Target, an HTH CENPB-type domain-containing protein from Glomeromycetes: MSTNIISESKRIIPEIKTLLECMFHTGIANPRQKMSAQEMREELLLRESRGEINIDDIPKESTIANWITTFSRKWKQSMALRNIEEAEKE

Starting design, an 83-residue minibinder: SKFIIRVLKDILRKHKGIKESRIRVIKKYIKEENLDELYKYLVKAIKEEKGKNIYLVMMGLVIARLLYGEEALDELSNAVYNN

Structure prediction before any mutation:
């Protein structure tokens, strides 16, 4: 039994981050295509079945749900800051 | 790489609001696998449109993160938000 795996596996690798971000932004642009954490994980599994990513890199659904909450908050903050800066310059 | 190209093709297939003239340029660079020139083109296009087309931004961020790394990602993100 390896005890090292749990402490090493919490990070989402860049390829997976990229895919999650793309799926998130698609839902912003087209609300009818907004995806739940379960749907995002299903899409990652489809990509894995096609050999595009490794099964070991696919996060748990709960990890994706937490990621969505955090990323959505950060994205909204960035958009709010951008709107303030545009008002001050123009 | 093959993963970057696959993701870019997926974004392009789903895109909305990108001018056809830009689509032709993007498709050409994807076919050539010329990601360096594609990235330069996307950065310019994103700035010209003030970051308002999310699909252009998505393609740029994909290349920035995966080909060049987090510094390039930060630079592009700043360009989008401070434009």
């Amino acid at each position: 039994m390896s005890t090292n795996i749990i402490s090493e596996s919490k990070r989402i690798i860049p390829e997976i981050k990229t895919l999650l971000e793309c799926m998130f932004h698609t839902g912003i642009a087209n609300p009818r295509q907004k995806m739940s954490a379960q749907e995002m994980r299903e899409e990652l599994l489809l990509r894995e079945s096609r050999g595009e990513i490794n099964i070991d890199d696919i996060p748990k659904e709960s990890t994706i749900a937490n990621w969505i909450t955090t990323f959505s908050r950060k994205w909204k903050q960035s958009m709010a800051l951008r709107n303030i800066e545009e008002a001050e310059k123009e | 790489s093959k993963f970057i190209i696959r993701v870019l093709k997926d974004i392009l297939r789903k895109h909305k609001g990108i001018k056809e003239s830009r689509i032709r340029v993007i498709k050409k660079y994807i076919k050539e696998e010329n990601l360096d020139e594609l990235y330069k083109y996307l950065v310019k296009a994103i700035k010209e449109e003030k970051g308002k087309n999310i699909y252009l931004v998505m393609m740029g961020l994909v290349i920035a993160r995966l080909l060049y790394g987090e510094e390039a990602l930060d630079e592009l993100s700043n360009a989008v938000y401070n434009n």

The site centers on a helical stretch of the target from P14 to A29. Binder helix 1 rests F3 and I11 against it and reaches target R47 and E52 with D10 and R6. Helix 4 runs along it from I54 to L66, and Y81 in helix 5 meets target S78. Nothing here was tested at the bench: all structures and effects on binding are model predictions. Mutations are always in the binder, and each design is compared with its parent, the best design up to that point.

## Design 1

With I11->F and K50->R, the design ranks far worse than the parent. The model cannot place it reliably on the target. In the parent, I11 in helix 1 lies against target C22, while loop residue K50 only grazes target R82. The phenyl ring may be too bulky beside C22, though the two mutations are not separated.

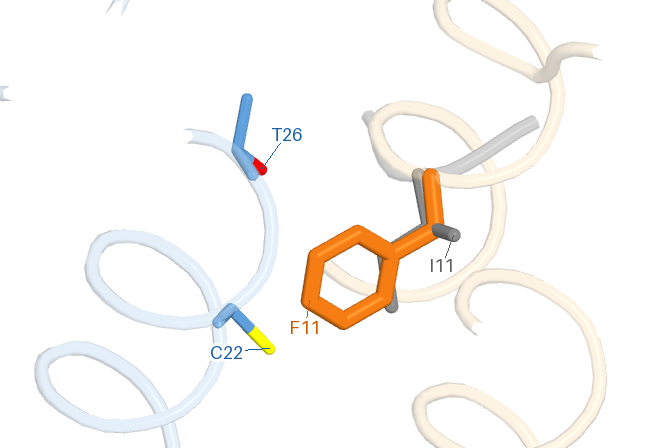
I11->F overlaid on the parent's pose near target C22 and T26, with the old side chain gray, the new one orange and target residues blue. These views use one predicted model apiece and draw its polar contacts as dashes; a bond that most other predictions lack is treated as absent in the text.

## Design 2

F3->E, L66->I and N82->S score far below the parent, leaving the binding mode uncertain. Binder F3 had covered target E15, L19 and I53; glutamate would put a negative charge beside both E15 and a nonpolar patch. Isoleucine's branching could also disturb the fit of L66 against target P14, E15 and T18. N82 had no stable contact.

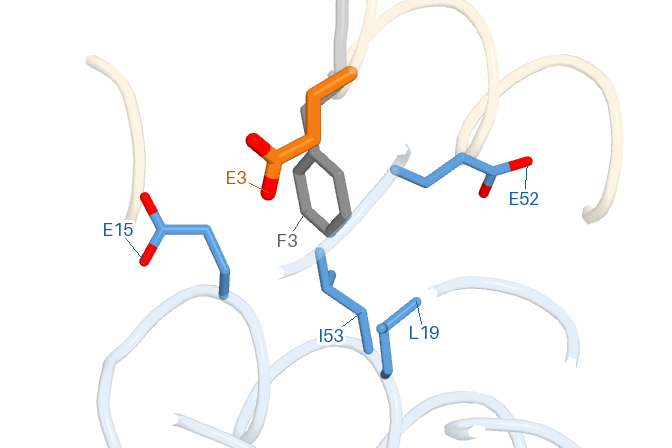
F3->E overlaid on the parent's pose, with target E15, L19, E52 and I53.

## Design 3

Combining I11->F, I54->Y and Y81->D makes predicted affinity fall sharply. No dependable complex emerges. Aromatic rings replace the smaller side chains that met target C22 and H25, and a short carboxylate replaces the ring that met target S78. Crowding or lost packing could each be responsible.

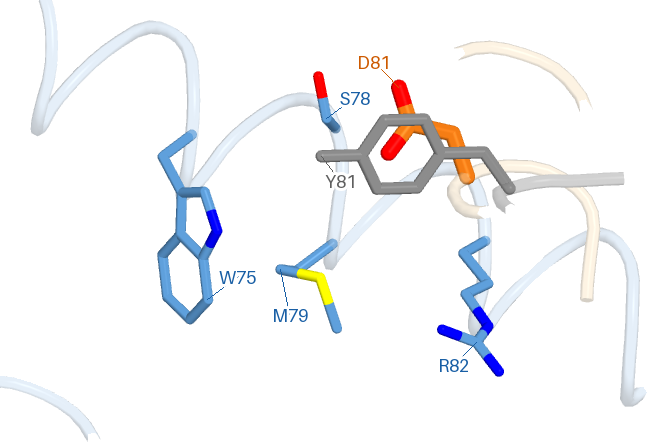
Y81->D overlaid on the parent's pose, with target W75, S78, M79 and R82.

## Design 4

The pair F3->K and D10->Y ranks far worse, and its position on the target is unresolved. Lysine puts a charge where F3 met target L19 and I53. Tyrosine removes the like-charge pairing of D10 with target E52, but also gives up its salt bridge to target R47. Either of these helix 1 losses may matter.

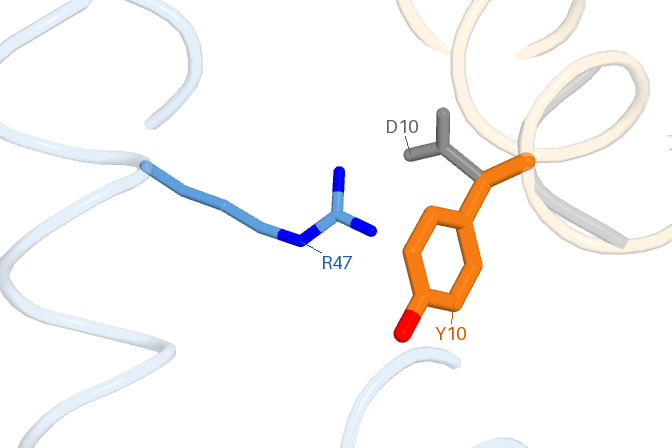
D10->Y overlaid on the parent's pose, with target R47.

## Design 5

F3->W with R6->Q scores far below the parent. The model finds no convincing arrangement. Tryptophan keeps position 3 aromatic but may be too large for the patch at target E15, L19 and I53. Glutamine lacks the positive charge that suited R6 to its neighbor, target E52.

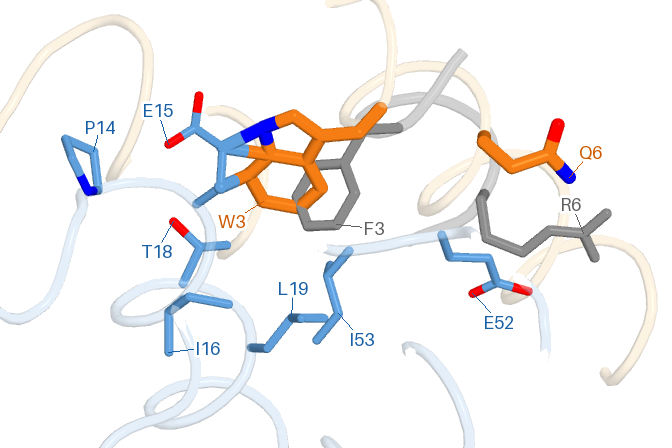
F3->W and R6->Q, with target residues including E15, L19, E52 and I53.

## Design 6

After K16->E and N82->S, predicted affinity is essentially unchanged, and the parent is kept. Neither loop residue K16 nor N82 in helix 5 had a lasting target contact. E16 now brushes target N30, and S82 stays unengaged. The tolerance of N82->S suggests that the other mutations caused the drop in design 2.

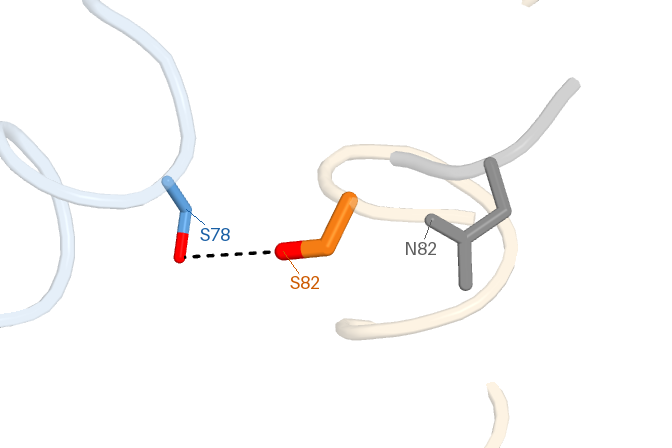
N82->S near target S78, with the parent overlaid on the new pose.

## Design 7

Mutating helix 4 with I54->P and V62->I gives a design that ranks far worse. Its docking is uncertain. I54 had rested on target H25, and V62 on target T18. Proline lacks a backbone amide hydrogen and may distort the helix, while isoleucine adds bulk where space may be limited.

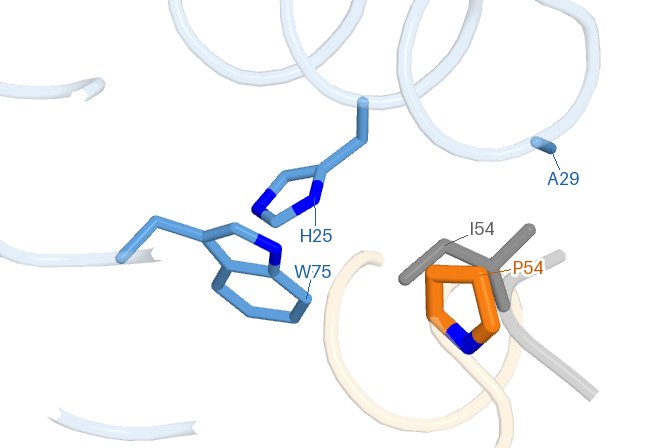
I54->P, with target H25, A29 and W75.

## Design 8

V25->T, Y55->F and V62->A together score above the parent, and this design replaces it. F55 keeps the contact with target A29, a nonpolar partner with no need for tyrosine's hydroxyl. A62 only skims target T18, where valine packed against it. Position 25, in helix 2, is unengaged before and after. The smaller, helix-favoring alanine may let helix 4 settle better, but no mutation is isolated and no new contact at these positions explains the gain.

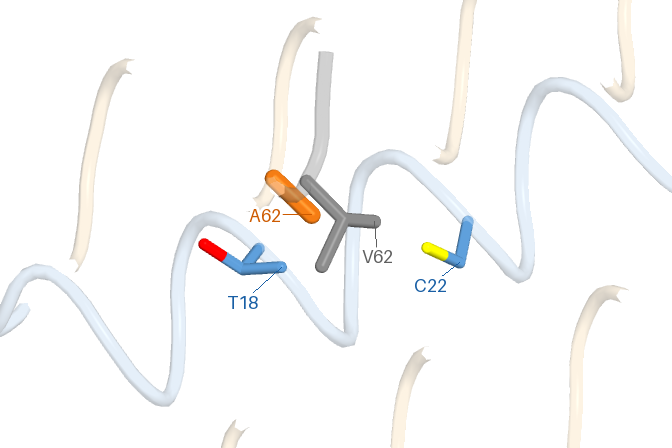
V62->A, with target T18 and C22.

## Design 9

Predicted affinity falls steeply with R6->E, I54->Q and Y81->R. In this parent, R6 forms a salt bridge with target E52; E6 instead faces it with a like charge. Q54 meets target W75 in place of H25. Y81 had lain against target W75, S78 and M79, whereas R81 makes only glancing contact with target S78, R82 and E85. Repulsion and lost packing probably both contribute.

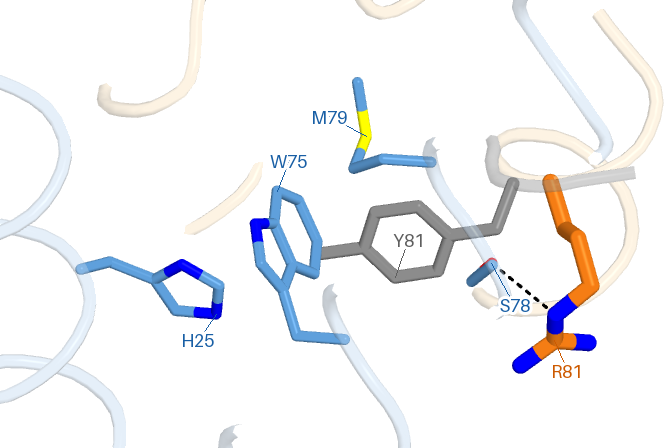
Y81->R, with target H25, W75, S78 and M79.

## Design 10

M58->F and A62->N rank far worse than the parent, with no reliable placement. The flexible M58 had fitted against target C22 and H25, where a rigid ring may not. Asparagine adds size and polarity at the light contact between A62 and target T18.

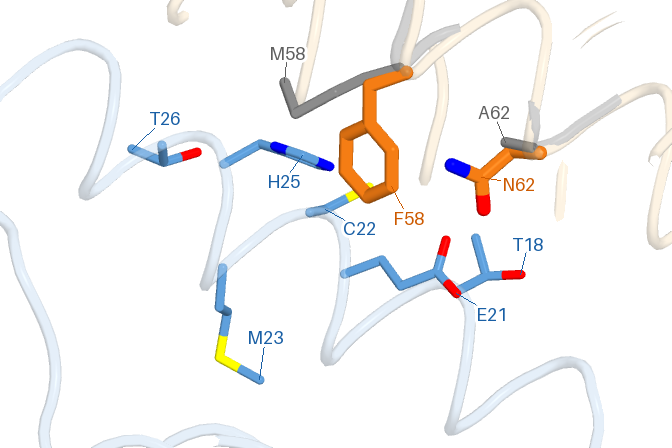
M58->F and A62->N overlaid on the parent's pose, with target residues including T18, C22 and H25.

## Design 11

The design carrying I11->Y and Y81->L scores far below the parent. The complex is poorly defined. As in designs 1 and 3, a ring replaces the isoleucine at target C22, strengthening the case for a size limit there. Leucine may also lack the reach of Y81 across target W75, S78 and M79.

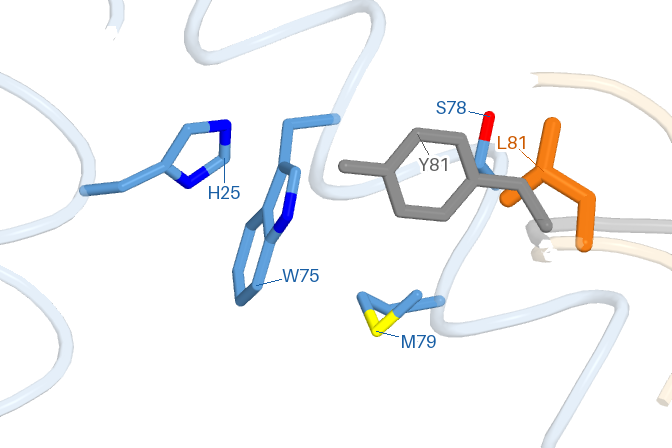
Y81->L overlaid on the parent's pose, with target H25, W75, S78 and M79.

## Design 12

With F55->R and A62->G, predicted affinity falls a long way, and the model settles on no clear orientation. Arginine brings a charge to the nonpolar contact between F55 and target A29. Glycine removes the methyl group near target T18 and may loosen helix 4.

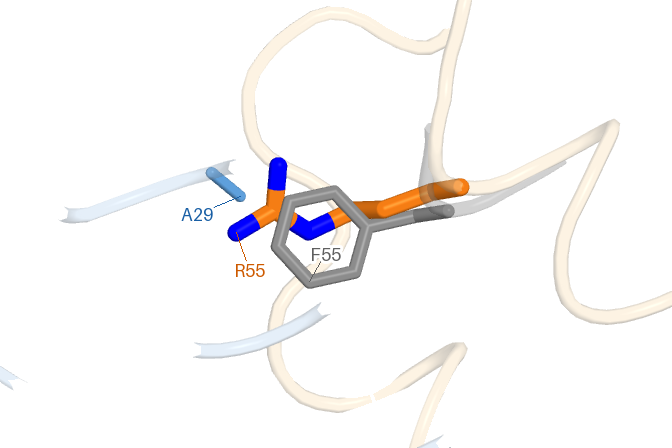
F55->R, with target A29.

## Design 13

A62->H and N83->K rank far worse. The predicted complex is again unreliable. Histidine needs much more room beside target T18 than alanine does, so crowding is plausible. The terminal N83 had only fleeting contact with target R82 and E85, making it the less likely cause.

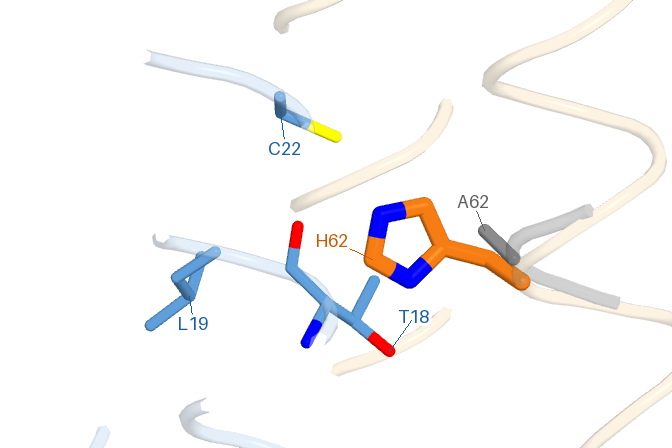
A62->H overlaid on the parent's pose, with target T18, L19 and C22.

## Design 14

Predicted affinity rises with L67->H and L73->Y, and both are carried forward. Neither leucine had engaged the target, and H67 in helix 4 still does not. Y73 in helix 5, however, rests against target E21 and hydrogen-bonds to it, a pairing that suits tyrosine's hydroxyl. This is the likelier source of the gain, though it is not tested alone. Binder R65 also comes near the like charge of target K17.

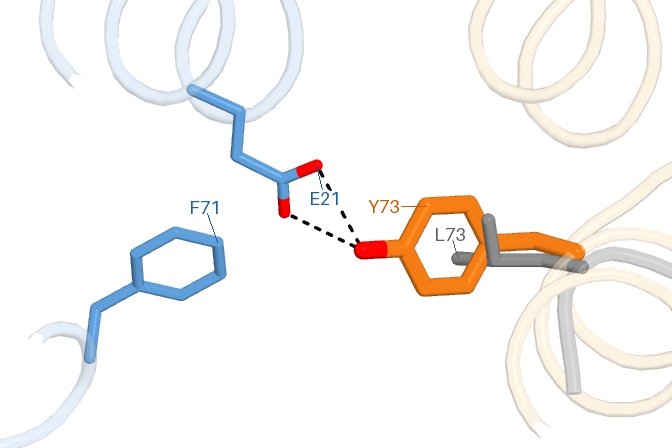
L73->Y, with target E21 and F71.

## Design 15

I54->V, R65->V and Y81->L score far below the parent and yield no trustworthy complex. R65 had lain along target P14 and K17 and formed a salt bridge with target E21. Valine cannot make that bridge, a loss that may outweigh any relief of repulsion from K17. The other mutations shrink the side chains facing target H25, W75 and S78.

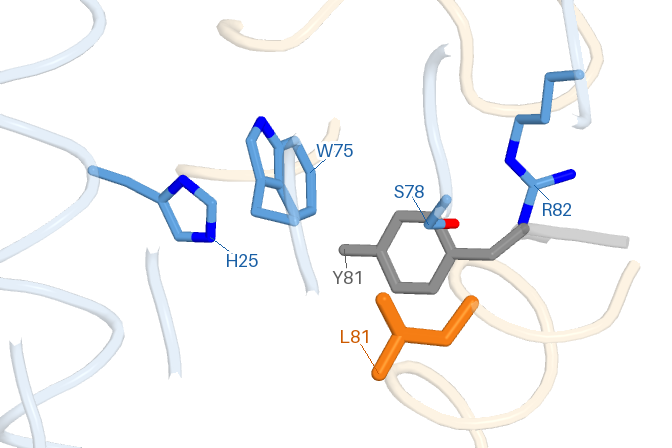
Y81->L, with target H25, W75, S78 and R82.

## Design 16

The combination of F3->K, R6->E and G51->E ranks far worse, with its binding mode undetermined. It removes the ring at target L19 and I53 and reverses the charge paired with target E52, repeating mutations from designs 4 and 9. Loop residue G51 had only grazed target R82, so helix 1 is the more probable cause.

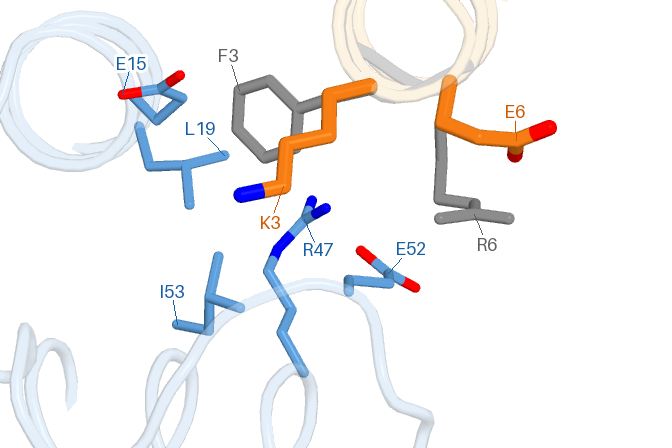
F3->K and R6->E overlaid on the parent's pose, with target E15, L19, R47, E52 and I53.

## Design 17

G51->F with Y81->M scores above the parent and becomes the new one. M81 keeps tyrosine's contacts with target W75 and S78 and adds target K74, while binder V80 now meets W75. F51 makes no persistent contact, losing glycine's slight touch on target R82. Methionine's long, unbranched chain may follow this surface better than tyrosine or leucine, though an indirect effect of F51 remains possible.

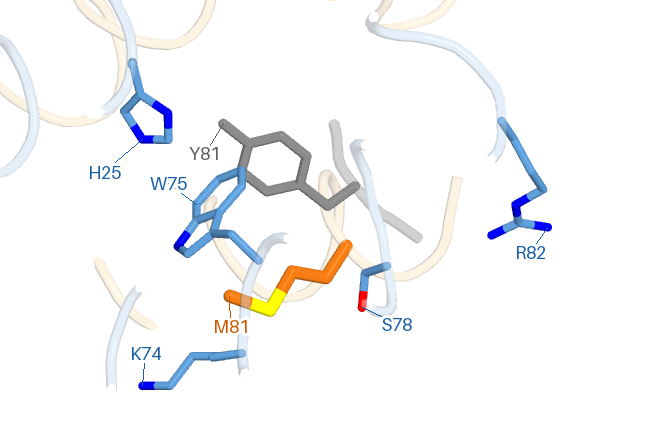
Y81->M, with target H25, K74, W75, S78 and R82.

## Design 18

With I4->L, I11->V and V57->I, the design ranks level with the parent, which is retained. Position 4 stays off the interface, and position 57 still just brushes target W75. V11 touches target C22 more lightly than isoleucine does, and binder M81 loses its contact with target K74. Position 11 appears to tolerate a smaller aliphatic side chain.

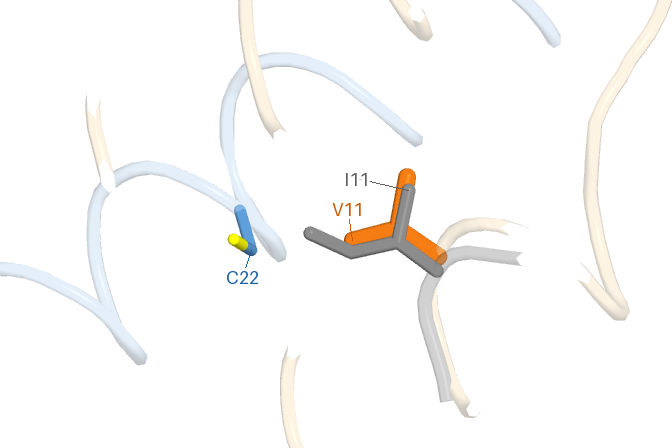
I11->V, with target C22.

## The best design

Design 17 is the best overall. It ranks far better than the start, and its interface is predicted with confidence. It carries V25->T, G51->F, Y55->F, V62->A, L67->H, L73->Y and Y81->M.

Final sequence: SKFIIRVLKDILRKHKGIKESRIRTIKKYIKEENLDELYKYLVKAIKEEKFKNIFLVMMGLAIARLHYGEEAYDELSNAVMNN

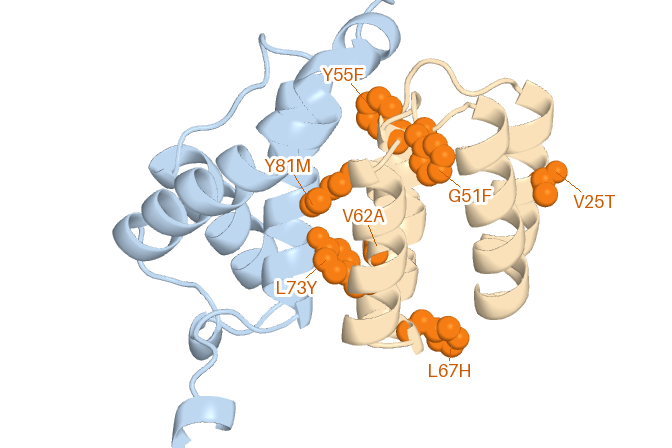
The final complex, with the target pale blue, the binder pale orange and side chains that differ from the start as orange spheres.

## What the target favors

The predictions favor a closely fitted, largely nonpolar face along target P14 to A29. Binder helix 1 supplies phenylalanine at 3 for target L19 and I53, and a modest aliphatic residue at 11 for C22. Helix 4 supplies I54 at target H25, F55 at A29, flexible M58 at C22 and H25, a small alanine at 62 near T18, and L66 at P14, E15 and T18. Binder L61, V80 and M81 gather around target W75.

Among polar contacts, the predictions favor binder D10 paired with target R47, and both R65 and Y73 directed at target E21. Binder K16 pairs with target E90 in the final model, but reversing its charge made little difference earlier.

The substitutions to avoid, by these predictions, are charge or tryptophan at 3, an acid at 6, rings at 11 or 58, proline at 54, arginine at 55, glycine or anything larger than valine at 62, and charge or leucine at 81. Losing the salt bridges at 10 or 65 also appears costly. Every design changes several residues at once, so each of these preferences is an inference.